Reshaping an antibody interface against complement factor H

The starting design is an antibody Fv modelled against part of complement factor H from Archelosauria, with its heavy chain (HC) and light chain (LC) lying across short strands and neighbouring loops. All structures and binding effects described here are inferred by computation, not observed in experiments.

Target sequence: MIGSRKIECIDGEWTSSPSCIEEEKTCGLPPLITKGSAVNIVHHQYVHGDIVEYECEENYVMTGPKTVNCLSGEWTSLPSCAGKLFR

Starting design: VH: QVQLQQSGPELVRPGVSVKISCKGSGYFSTNSRIHWVKQSHAESLEWIGVIRPSNGETNYNQKFKDKATMTVDISSSTAYLELARLTSEDSAIYYCARSWTAERIMDYWGQGTLVTVSS VL: DIVMTQTPKFLLVSAGDKVTITCKASQSISVYVTWYQQKPGQSPKLLIYYASNRYTGVPDRFTGSGYGTDFTFTISTVQAEDLAVYFCQQGLLYPRTFGGGTKVEIK

Computed backbone of the complex, before any changes:
């Protein structure tokens, strides 16, 4: 199977007939980052417009965007996690 | 370092409910998550679910959805697991455990609470 | 639910031996496997997370590796104090699930 979710396009409803198939580019799993990860992974793949939230491991501080989007099969820029300095 | 102290053993009759506590050594961080895990025997660990102490949000293993209720009292830094309508199948050691925000890694565990259901 | 198949169920070894435990996930879990040690009468203790990261304070003899469905946990030179049941756990999808455990005994 190709890595896209198929959508049949008869009156906006799913049908048992595959007479019309619209391929929607998907993103795979949100990437793991050093000392951080996507918080709430619920699918093996995501579609355009999906949003995931990232968080850092305990004692690491995030730089960059906390939320990441699936846009046309690619995840937008990921955050990074750096160790906390003592305060 | 987080320490989790659970309530003591329970010996109960079938049909009643029990409520187990899990007290943190300090306030729960807003990023802390509290998991509950059942151990029926030495080689059987089952994830019951996780609760977010800051707002009470839960995610249950569907297997336990009608058996278990997780709650938290933020002011006392105490998480609770209530087990309803107990049967002999519910006899086990129940652990609470802490994870960070991704709810993947249980890095601190309570000492366990033995629940024995007998007639 | 993702099934974690852990092998072997039991190991009897001598001090100094290499111990190898494997877990196979019923579907890909990327690197999201965690390994715990449970000594007799104790709670589980975190050893390895995200397949290969050693948790703070865990001795170097404990290592992990793997990606996708096949994961390996190794004790390079087993010591008497390593007598325990070892569990893998997947953390990709809900519900979180554990392997069936491996009891390691030392002769």
């Amino acid at each position: 199977m190709i890595g896209s979710r198929k959508i049949e396009c008869i009156d906006g409803e799913w049908t048992s007939s595959p007479s019309c198939i619209e391929e929607e580019k998907t993103c795979g799993l949100p990437p793991l980052i050093t000392k951080g990860s996507a918080v709430n992974i619920v699918h093996h793949q995501y579609v355009h417009g999906d949003i995931v939230e990232y968080e850092c491991e305990e004692n690491y501080v995030m730089t960059g965007p906390k939320t990441v989007n699936c846009l046309s099969g690619e995840w937008t820029s990921l955050p990074s996690c750096a160790g906390k300095l003592f305060r | 370092q987080v320490q989790l102290q659970q309530s003591g053993p329970e010996l109960v009759r079938p049909g009643v409910s029990v409520k187990i506590s899990c007290k943190g050594s300090g306030y729960f961080s807003t990023n802390s998550r509290i998991h509950w895990v059942k151990q029926s025997h030495a080689e059987s660990l089952e994830w019951i679910g996780v609760i977010r102490p800051s707002n009470g949000e839960t995610n249950y293993n569907q297997k336990f959805k009608d058996k278990a209720t997780m709650t938290v009292d933020i002011s006392s830094s105490t998480a609770y697991l209530e087990l309803a309508r107990l049967t002999s199948e519910d006899s086990a050691i129940y652990y609470c455990a802490r994870s960070w925000t991704a709810e993947r890694i249980m890095d601190y565990w309570g000492q366990g609470t033995l629940v024995t259901v007998s007639s | 639910d993702i099934v974690m198949t852990q092998t072997p169920k039991f190991l009897l070894v001598s001090a100094g031996d290499k111990v190898t435990i494997t877990c196979k996930a019923s579907q890909s879990i990327s690197v999201y496997v965690t390994w715990y040690q449970q000594k007799p009468g104790q709670s589980p203790k975190l050893l390895i997370y995200y397949a290969s990261n050693r948790y703070t304070g865990v001795p170097d003899r404990f290592t992990g590796s793997g990606y996708g469905t096949d994961f390996t946990f190794t004790i390079s030179t087993v010591q008497a104090e390593d007598l325990a049941v070892y569990f893998c756990q997947q953390g990709l999808l809900y519900p979180r699930t554990f392997g069936g455990g491996t009891k390691v005994e030392i002769k």

Numbering is sequential along each chain, not by an antibody scheme. CDR-H3 faces an acidic patch, where HC Arg98 forms a salt bridge with target Glu58, HC Trp100 rests against that glutamate, and HC Thr101 hydrogen-bonds to target Glu55. HC Asp107 brings a like charge near target Glu58. HC Arg104 hydrogen-bonds to the target's Ser37 and Ala38 backbone and leans on its Ile41.

LC Tyr32, Tyr50, Leu92 and Leu93 cover a largely hydrophobic surface made of target Leu29, Leu32, Ile41, Val42 and His44. LC Tyr49 hydrogen-bonds to target Lys35 and Glu57, and the LC Ser28 backbone to target His44.

1. The first mutant combines HC Arg104→Lys with LC Tyr32→Phe, Tyr49→Gln and Leu92→Met, and is strongly disfavored by the calculation. It cannot be placed reliably on the target, so its new contacts are unknown. All the replaced residues touch the target in the starting design, and even conservative replacements may add up: lysine, for instance, keeps arginine's charge but not its broad hydrogen-bonding group. The starting design remains the working design.

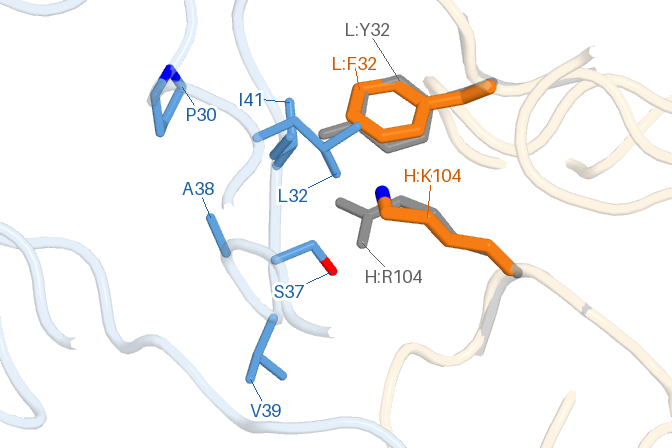
LC Tyr32→Phe and HC Arg104→Lys are overlaid on the earlier pose, with old side chains gray, new ones orange, and target residues including Leu32, Ser37 and Ile41 blue. The close-ups each come from a single predicted structure, whose polar contacts are dashed; some don't hold up in repeat predictions, and the text doesn't count them.

2. HC Trp100→Asn with LC Leu92→Thr is predicted to diminish binding greatly. No dependable pose emerges. Smaller, polar side chains may fail to cover target Glu58, where the tryptophan lay, and target Leu29, Ile41 and His44, where the leucine lay.

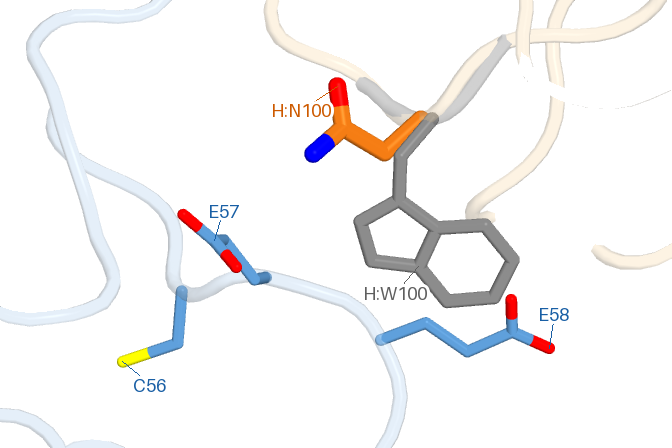
HC Trp100→Asn is overlaid on the earlier pose beside target Cys56, Glu57 and Glu58.

3. The calculation heavily disfavors HC Arg98→Gln together with LC Tyr32→Trp, Tyr49→Trp and Leu92→Phe. The mutant's placement is uncertain. Neutral glutamine cannot keep the salt bridge to target Glu58, and the bulkier rings might crowd the LC side of the interface.

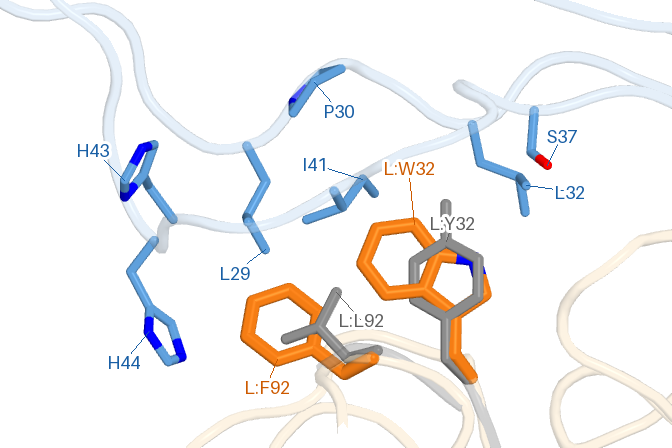
LC Tyr32→Trp and Leu92→Phe are superimposed on the earlier pose near target Leu29, Leu32 and Ile41.

4. HC Arg52→Lys, HC Ile105→Tyr and LC Leu93→Phe are together predicted to boost binding. In CDR-L3, the leucine met target Val42 and His44, while phenylalanine spreads over the whole stretch from Ile41 to His44. HC Tyr105 newly grazes target Glu57, and HC position 52 has no lasting contact before or after. The broader ring plausibly helps offset lost HC hydrogen bonds to target Glu55 and Ser37, though its effect is not isolated. This mutant becomes the working design.

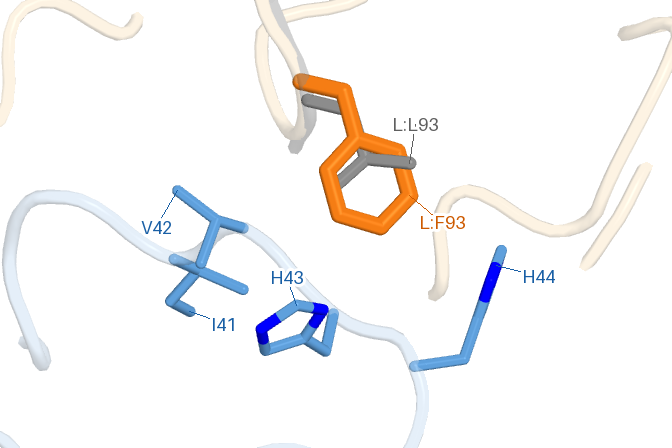
LC Leu93→Phe is shown with target Ile41, Val42, His43 and His44.

5. Within CDR-H3, HC Thr101→Gly plus Arg104→His is favored by the calculation. The arginine had retained only its bond to the target Ala38 backbone. Histidine keeps that, restores the hydrogen bond to target Ser37 and lies against target Ile41, suggesting that a compact polar ring suits this mixed surface. Glycine gives up most of threonine's contact with target Glu55 but may let the loop settle differently. Both replacements are carried forward.

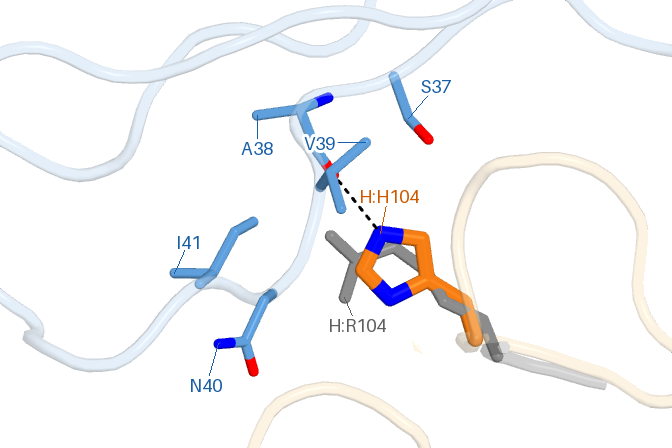
HC Arg104→His appears beside target Ser37, Ala38 and Ile41.

6. A mutant carrying HC Ser32→Leu and Trp100→Thr with LC Tyr55→His and Tyr94→Arg is predicted to boost binding. HC Thr100 sits against target Glu57 and Glu58, as tryptophan did, and adds a hydrogen bond to the Glu58 backbone. LC Arg94 preserves tyrosine's bond to target Asn40, while the other replaced positions make no steady contact.

Elsewhere, HC Lys52 gains a salt bridge to target Glu55, HC Asn31 settles against that glutamate, and HC Tyr105 bonds to target Glu57 as LC Tyr49 lets go of it. HC Asp107 no longer sits close to target Glu58. A better match to the acidic patch is a likely explanation, and all four replacements enter the working design.

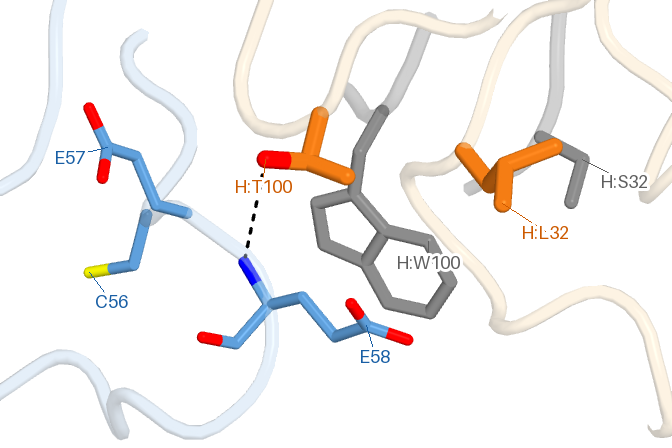
HC Trp100→Thr and Ser32→Leu are shown with target Cys56, Glu57 and Glu58.

7. Pairing HC Ser29→Phe with LC Asn53→Lys is disfavored by the calculation. The serine brushed target Glu58, whereas neither new side chain engages the target. The cost seems indirect: the HC Lys52 salt bridge and the HC Thr100 hydrogen bond disappear, and HC Asp107 again approaches target Glu58.

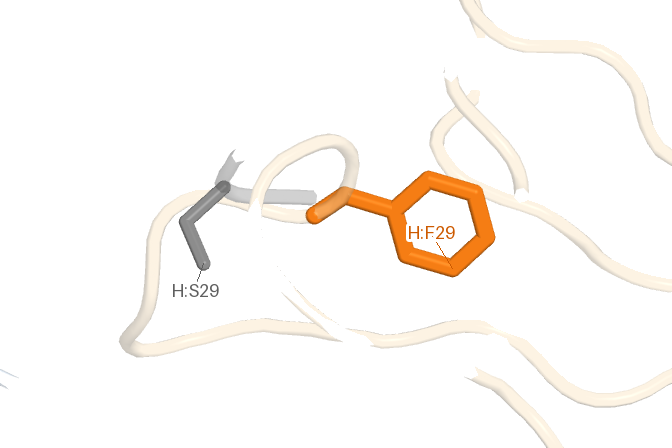
HC Ser29→Phe is shown with the old binder overlaid on the new pose and no target residue near enough to draw.

8. HC Ser29→Phe, now with LC Val33→Leu and Arg94→Tyr, is predicted to diminish binding. LC Tyr94 keeps the bond to target Asn40 and also lies against it, while HC Phe29 and LC Leu33 have no stable contact. HC Asn31 loses its packing with target Glu55, as does HC His104 with target Ile41, which may contribute.

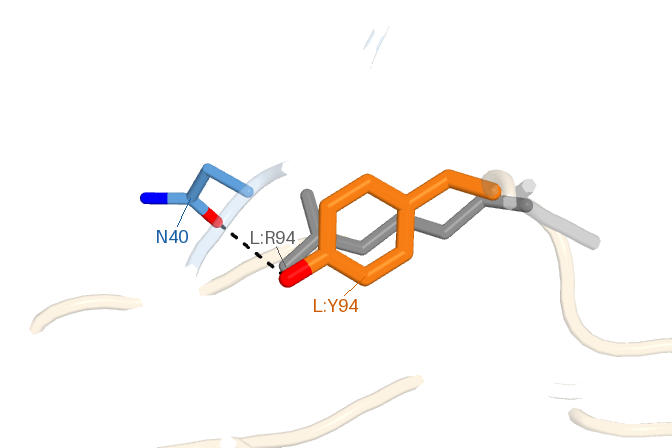
LC Arg94→Tyr is shown next to target Asn40.

9. HC Lys52→Thr, HC Tyr105→Arg and LC Leu92→Ile are sharply disfavored by the calculation. No trustworthy pose is found. Threonine forfeits the salt bridge to target Glu55, and isoleucine's different branching may fit target Leu29 and Ile41 poorly. Offering arginine where tyrosine bonded to target Glu57 does not rescue the combination.

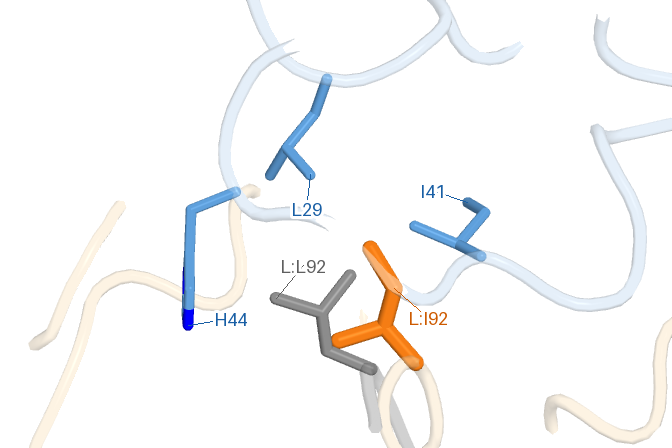
LC Leu92→Ile appears with target Leu29, Ile41 and His44.

10. LC Ser28→Thr, Val31→Lys and Arg94→Ser are predicted to diminish binding substantially. LC Thr28 rests on target His44 in place of the earlier backbone hydrogen bond, and LC Lys31 meets target Leu32 more fully than valine did. LC Ser94 loses the bond to target Asn40, probably because it is too short. The added packing apparently cannot repay the lost hydrogen bonds.

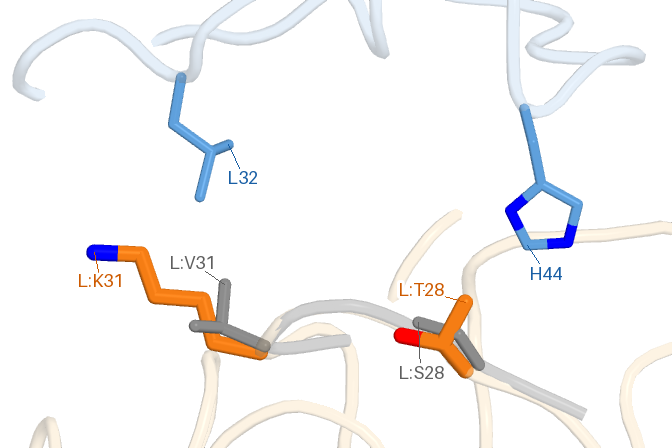
LC Ser28→Thr and Val31→Lys are shown with target Leu32 and His44.

11. With HC Glu103→Gly, LC Val33→Leu and LC Arg94→Tyr, predicted binding is essentially unchanged, and the working design stays. The first two positions have no steady contact either way, and tyrosine again bonds to target Asn40. Losses at HC Asn31, Thr100 and His104 may be balanced by new hydrogen bonds from HC Asn31 to the target Cys56 backbone and from HC Glu57 to target Asn40. Mutant 8 has the same LC replacements, which casts suspicion on its HC Phe29.

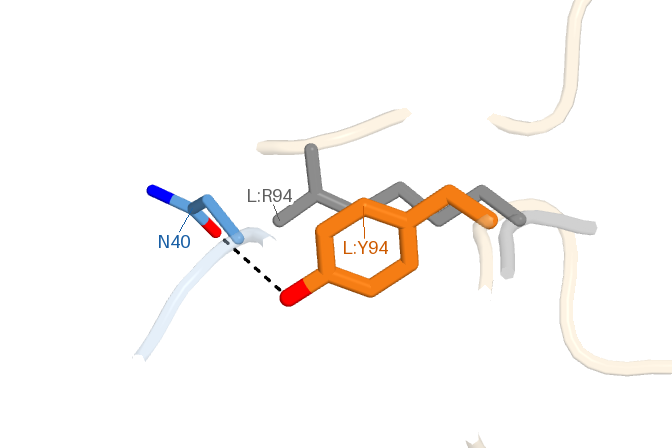
LC Arg94→Tyr is drawn with target Asn40.

12. In CDR-L1, LC Ser30→Trp with Tyr32→Met is strongly disfavored by the calculation. The complex cannot be modelled with confidence. Tryptophan may be too large where serine only skimmed target Leu29, and flexible methionine may be a poor substitute for a flat ring against target Leu32.

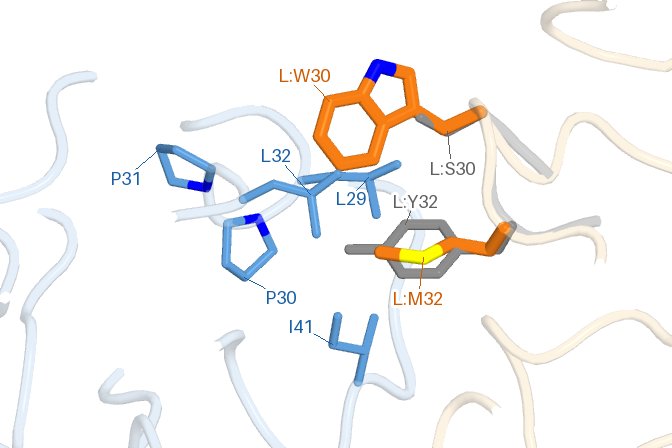
LC Ser30→Trp and Tyr32→Met appear near target Leu29, Leu32 and Ile41.

13. Binding is predicted to diminish steeply with HC Ala102→Leu, HC His104→Ala and LC Arg94→His. No reliable pose is available, but alanine cannot reproduce histidine's side-chain bonding at target Ser37 and Ala38. HC Ala102 lies close to target Ser37, Ala38, Val39 and Glu55, so leucine may lack room, and LC His94 may not reach target Asn40.

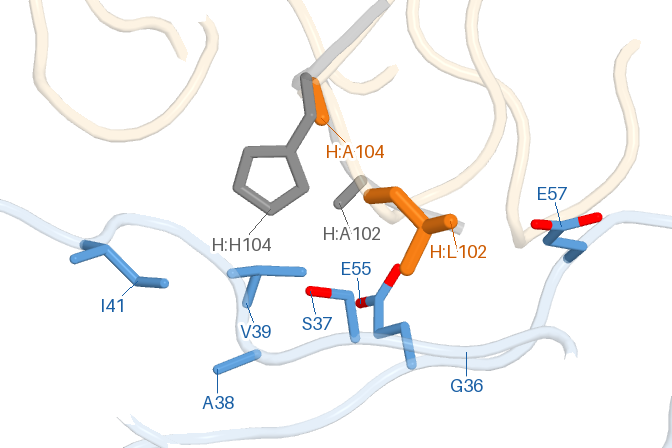
HC Ala102→Leu and His104→Ala are shown among target Ser37, Ala38, Val39, Ile41 and Glu55.

14. HC Asn31→Arg, Thr100→Gln and Gly101→Arg, joined by LC Phe93→Asn, are heavily disfavored by the calculation. The new contacts cannot be assigned. Arginine might seem suited to an acidic patch, but HC Gly101 already skims target Ser37, Val39 and Glu55 through Glu57, probably leaving little space. The mutant also loses the ring covering target Ile41 through His44.

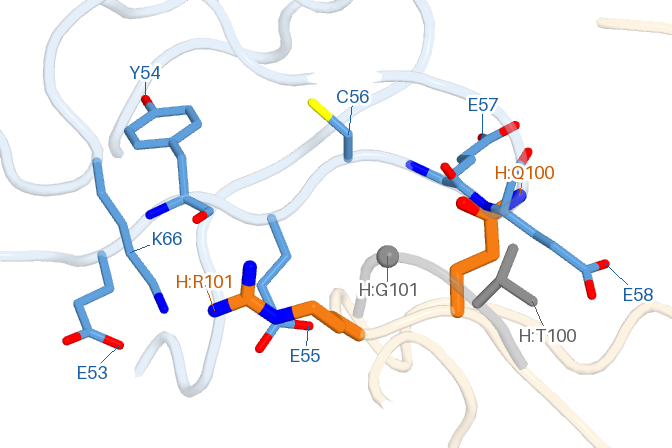
HC Gly101→Arg and Thr100→Gln are overlaid on the earlier pose near target Glu55, Glu57 and Glu58.

15. HC Asn31→His with LC Arg94→Ser is predicted to diminish binding greatly. Histidine trades asparagine's contact with target Glu55 for a bond to the target Cys56 backbone. Serine again leaves target Asn40 without its partner at this position. The parallel with mutant 10 suggests that this loss matters, although neither mutant tests it alone.

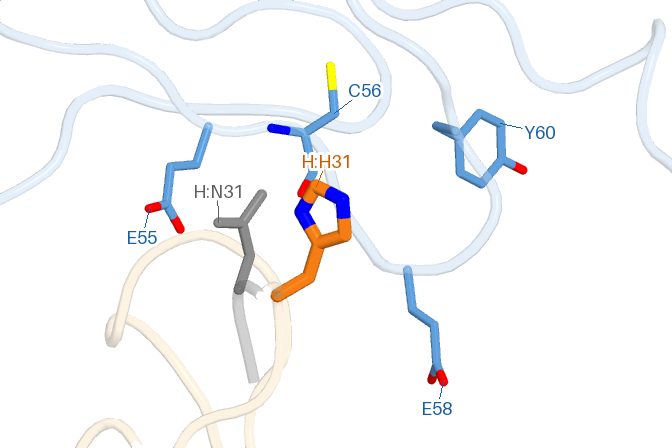
HC Asn31→His appears with target Glu55, Cys56, Glu58 and Tyr60.

16. The calculation strongly disfavors HC Gly101→Pro with LC Tyr32→Phe and Tyr49→Phe. The pose is unresolved. Proline restricts the backbone and could distort CDR-H3 beside the acidic patch. The phenylalanines keep the rings that met target Leu32 and grazed target Lys35, but their missing hydroxyls may also count.

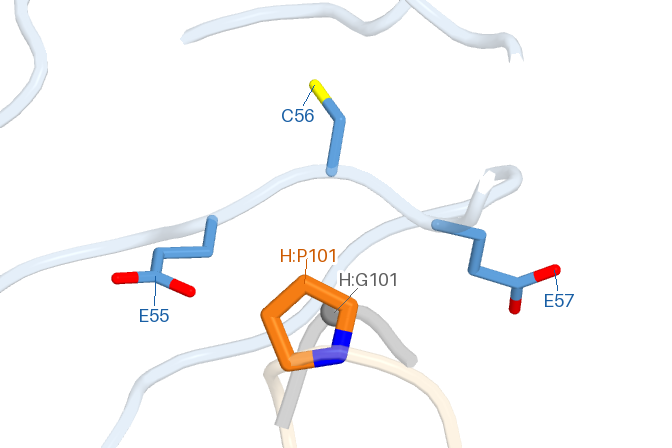
HC Gly101→Pro is shown beside target Glu55, Cys56 and Glu57.

17. HC Arg33→Asn with LC Gln27→Asn, Tyr49→Lys and Leu92→Asp is predicted to diminish binding severely. No convincing placement results. The HC Arg33 salt bridge to target Glu55 is removed, and aspartate would put a charge against hydrophobic target Leu29 and Ile41. LC Gln27 and Tyr49 had only glancing contacts, with target His44 and Lys35 respectively.

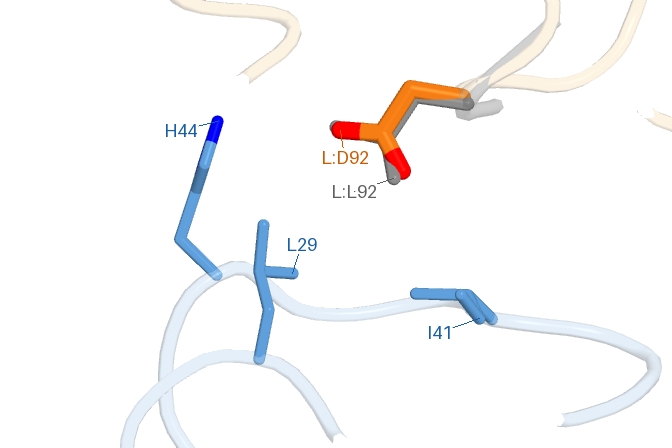
LC Leu92→Asp is superimposed on the earlier pose near target Leu29, Ile41 and His44.

The best design overall is mutant 6, carrying HC Ser32→Leu, Arg52→Lys, Trp100→Thr, Thr101→Gly, Arg104→His and Ile105→Tyr, with LC Tyr55→His, Leu93→Phe and Tyr94→Arg. The calculation favors it greatly over the start, with moderate confidence in the modelled interface.

Final design: VH: QVQLQQSGPELVRPGVSVKISCKGSGYFSTNLRIHWVKQSHAESLEWIGVIKPSNGETNYNQKFKDKATMTVDISSSTAYLELARLTSEDSAIYYCARSTGAEHYMDYWGQGTLVTVSS VL: DIVMTQTPKFLLVSAGDKVTITCKASQSISVYVTWYQQKPGQSPKLLIYYASNRHTGVPDRFTGSGYGTDFTFTISTVQAEDLAVYFCQQGLFRPRTFGGGTKVEIK

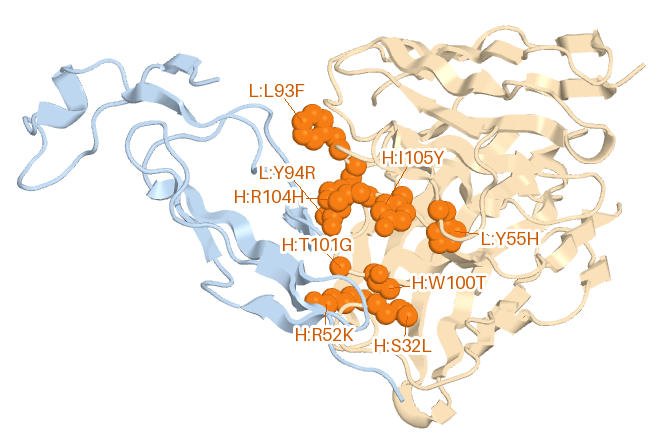
The whole final complex is shown with the target pale blue, the binder pale orange and side chains that differ from the start as orange spheres.

Against this target, the predictions favor positive and hydrogen-bonding side chains around the acidic patch: HC Arg33 and Lys52 for target Glu55, HC Tyr105 for target Glu57, and HC Arg98 and Thr100 for target Glu58. They favor small residues at HC 101 and 102, where the loop runs close to the target, and histidine at HC 104 to combine bonding to target Ser37 and Ala38 with packing against target Ile41.

On the hydrophobic surface, they favor LC Tyr32 and Tyr50 over target Leu32, LC Leu92 against target Leu29 and Ile41, and an aromatic ring at LC 93 across target Ile41 through His44. LC 94 appears to need a long hydrogen-bonding side chain, such as arginine or tyrosine, to reach target Asn40.

The predictions argue against bulk at HC 29, 101 or 102, proline at HC 101, serine at LC 94, removing the salt bridges, and disturbing LC Tyr32, Tyr49 or Leu92. Because every mutant combines replacements, each of these preferences remains an inference.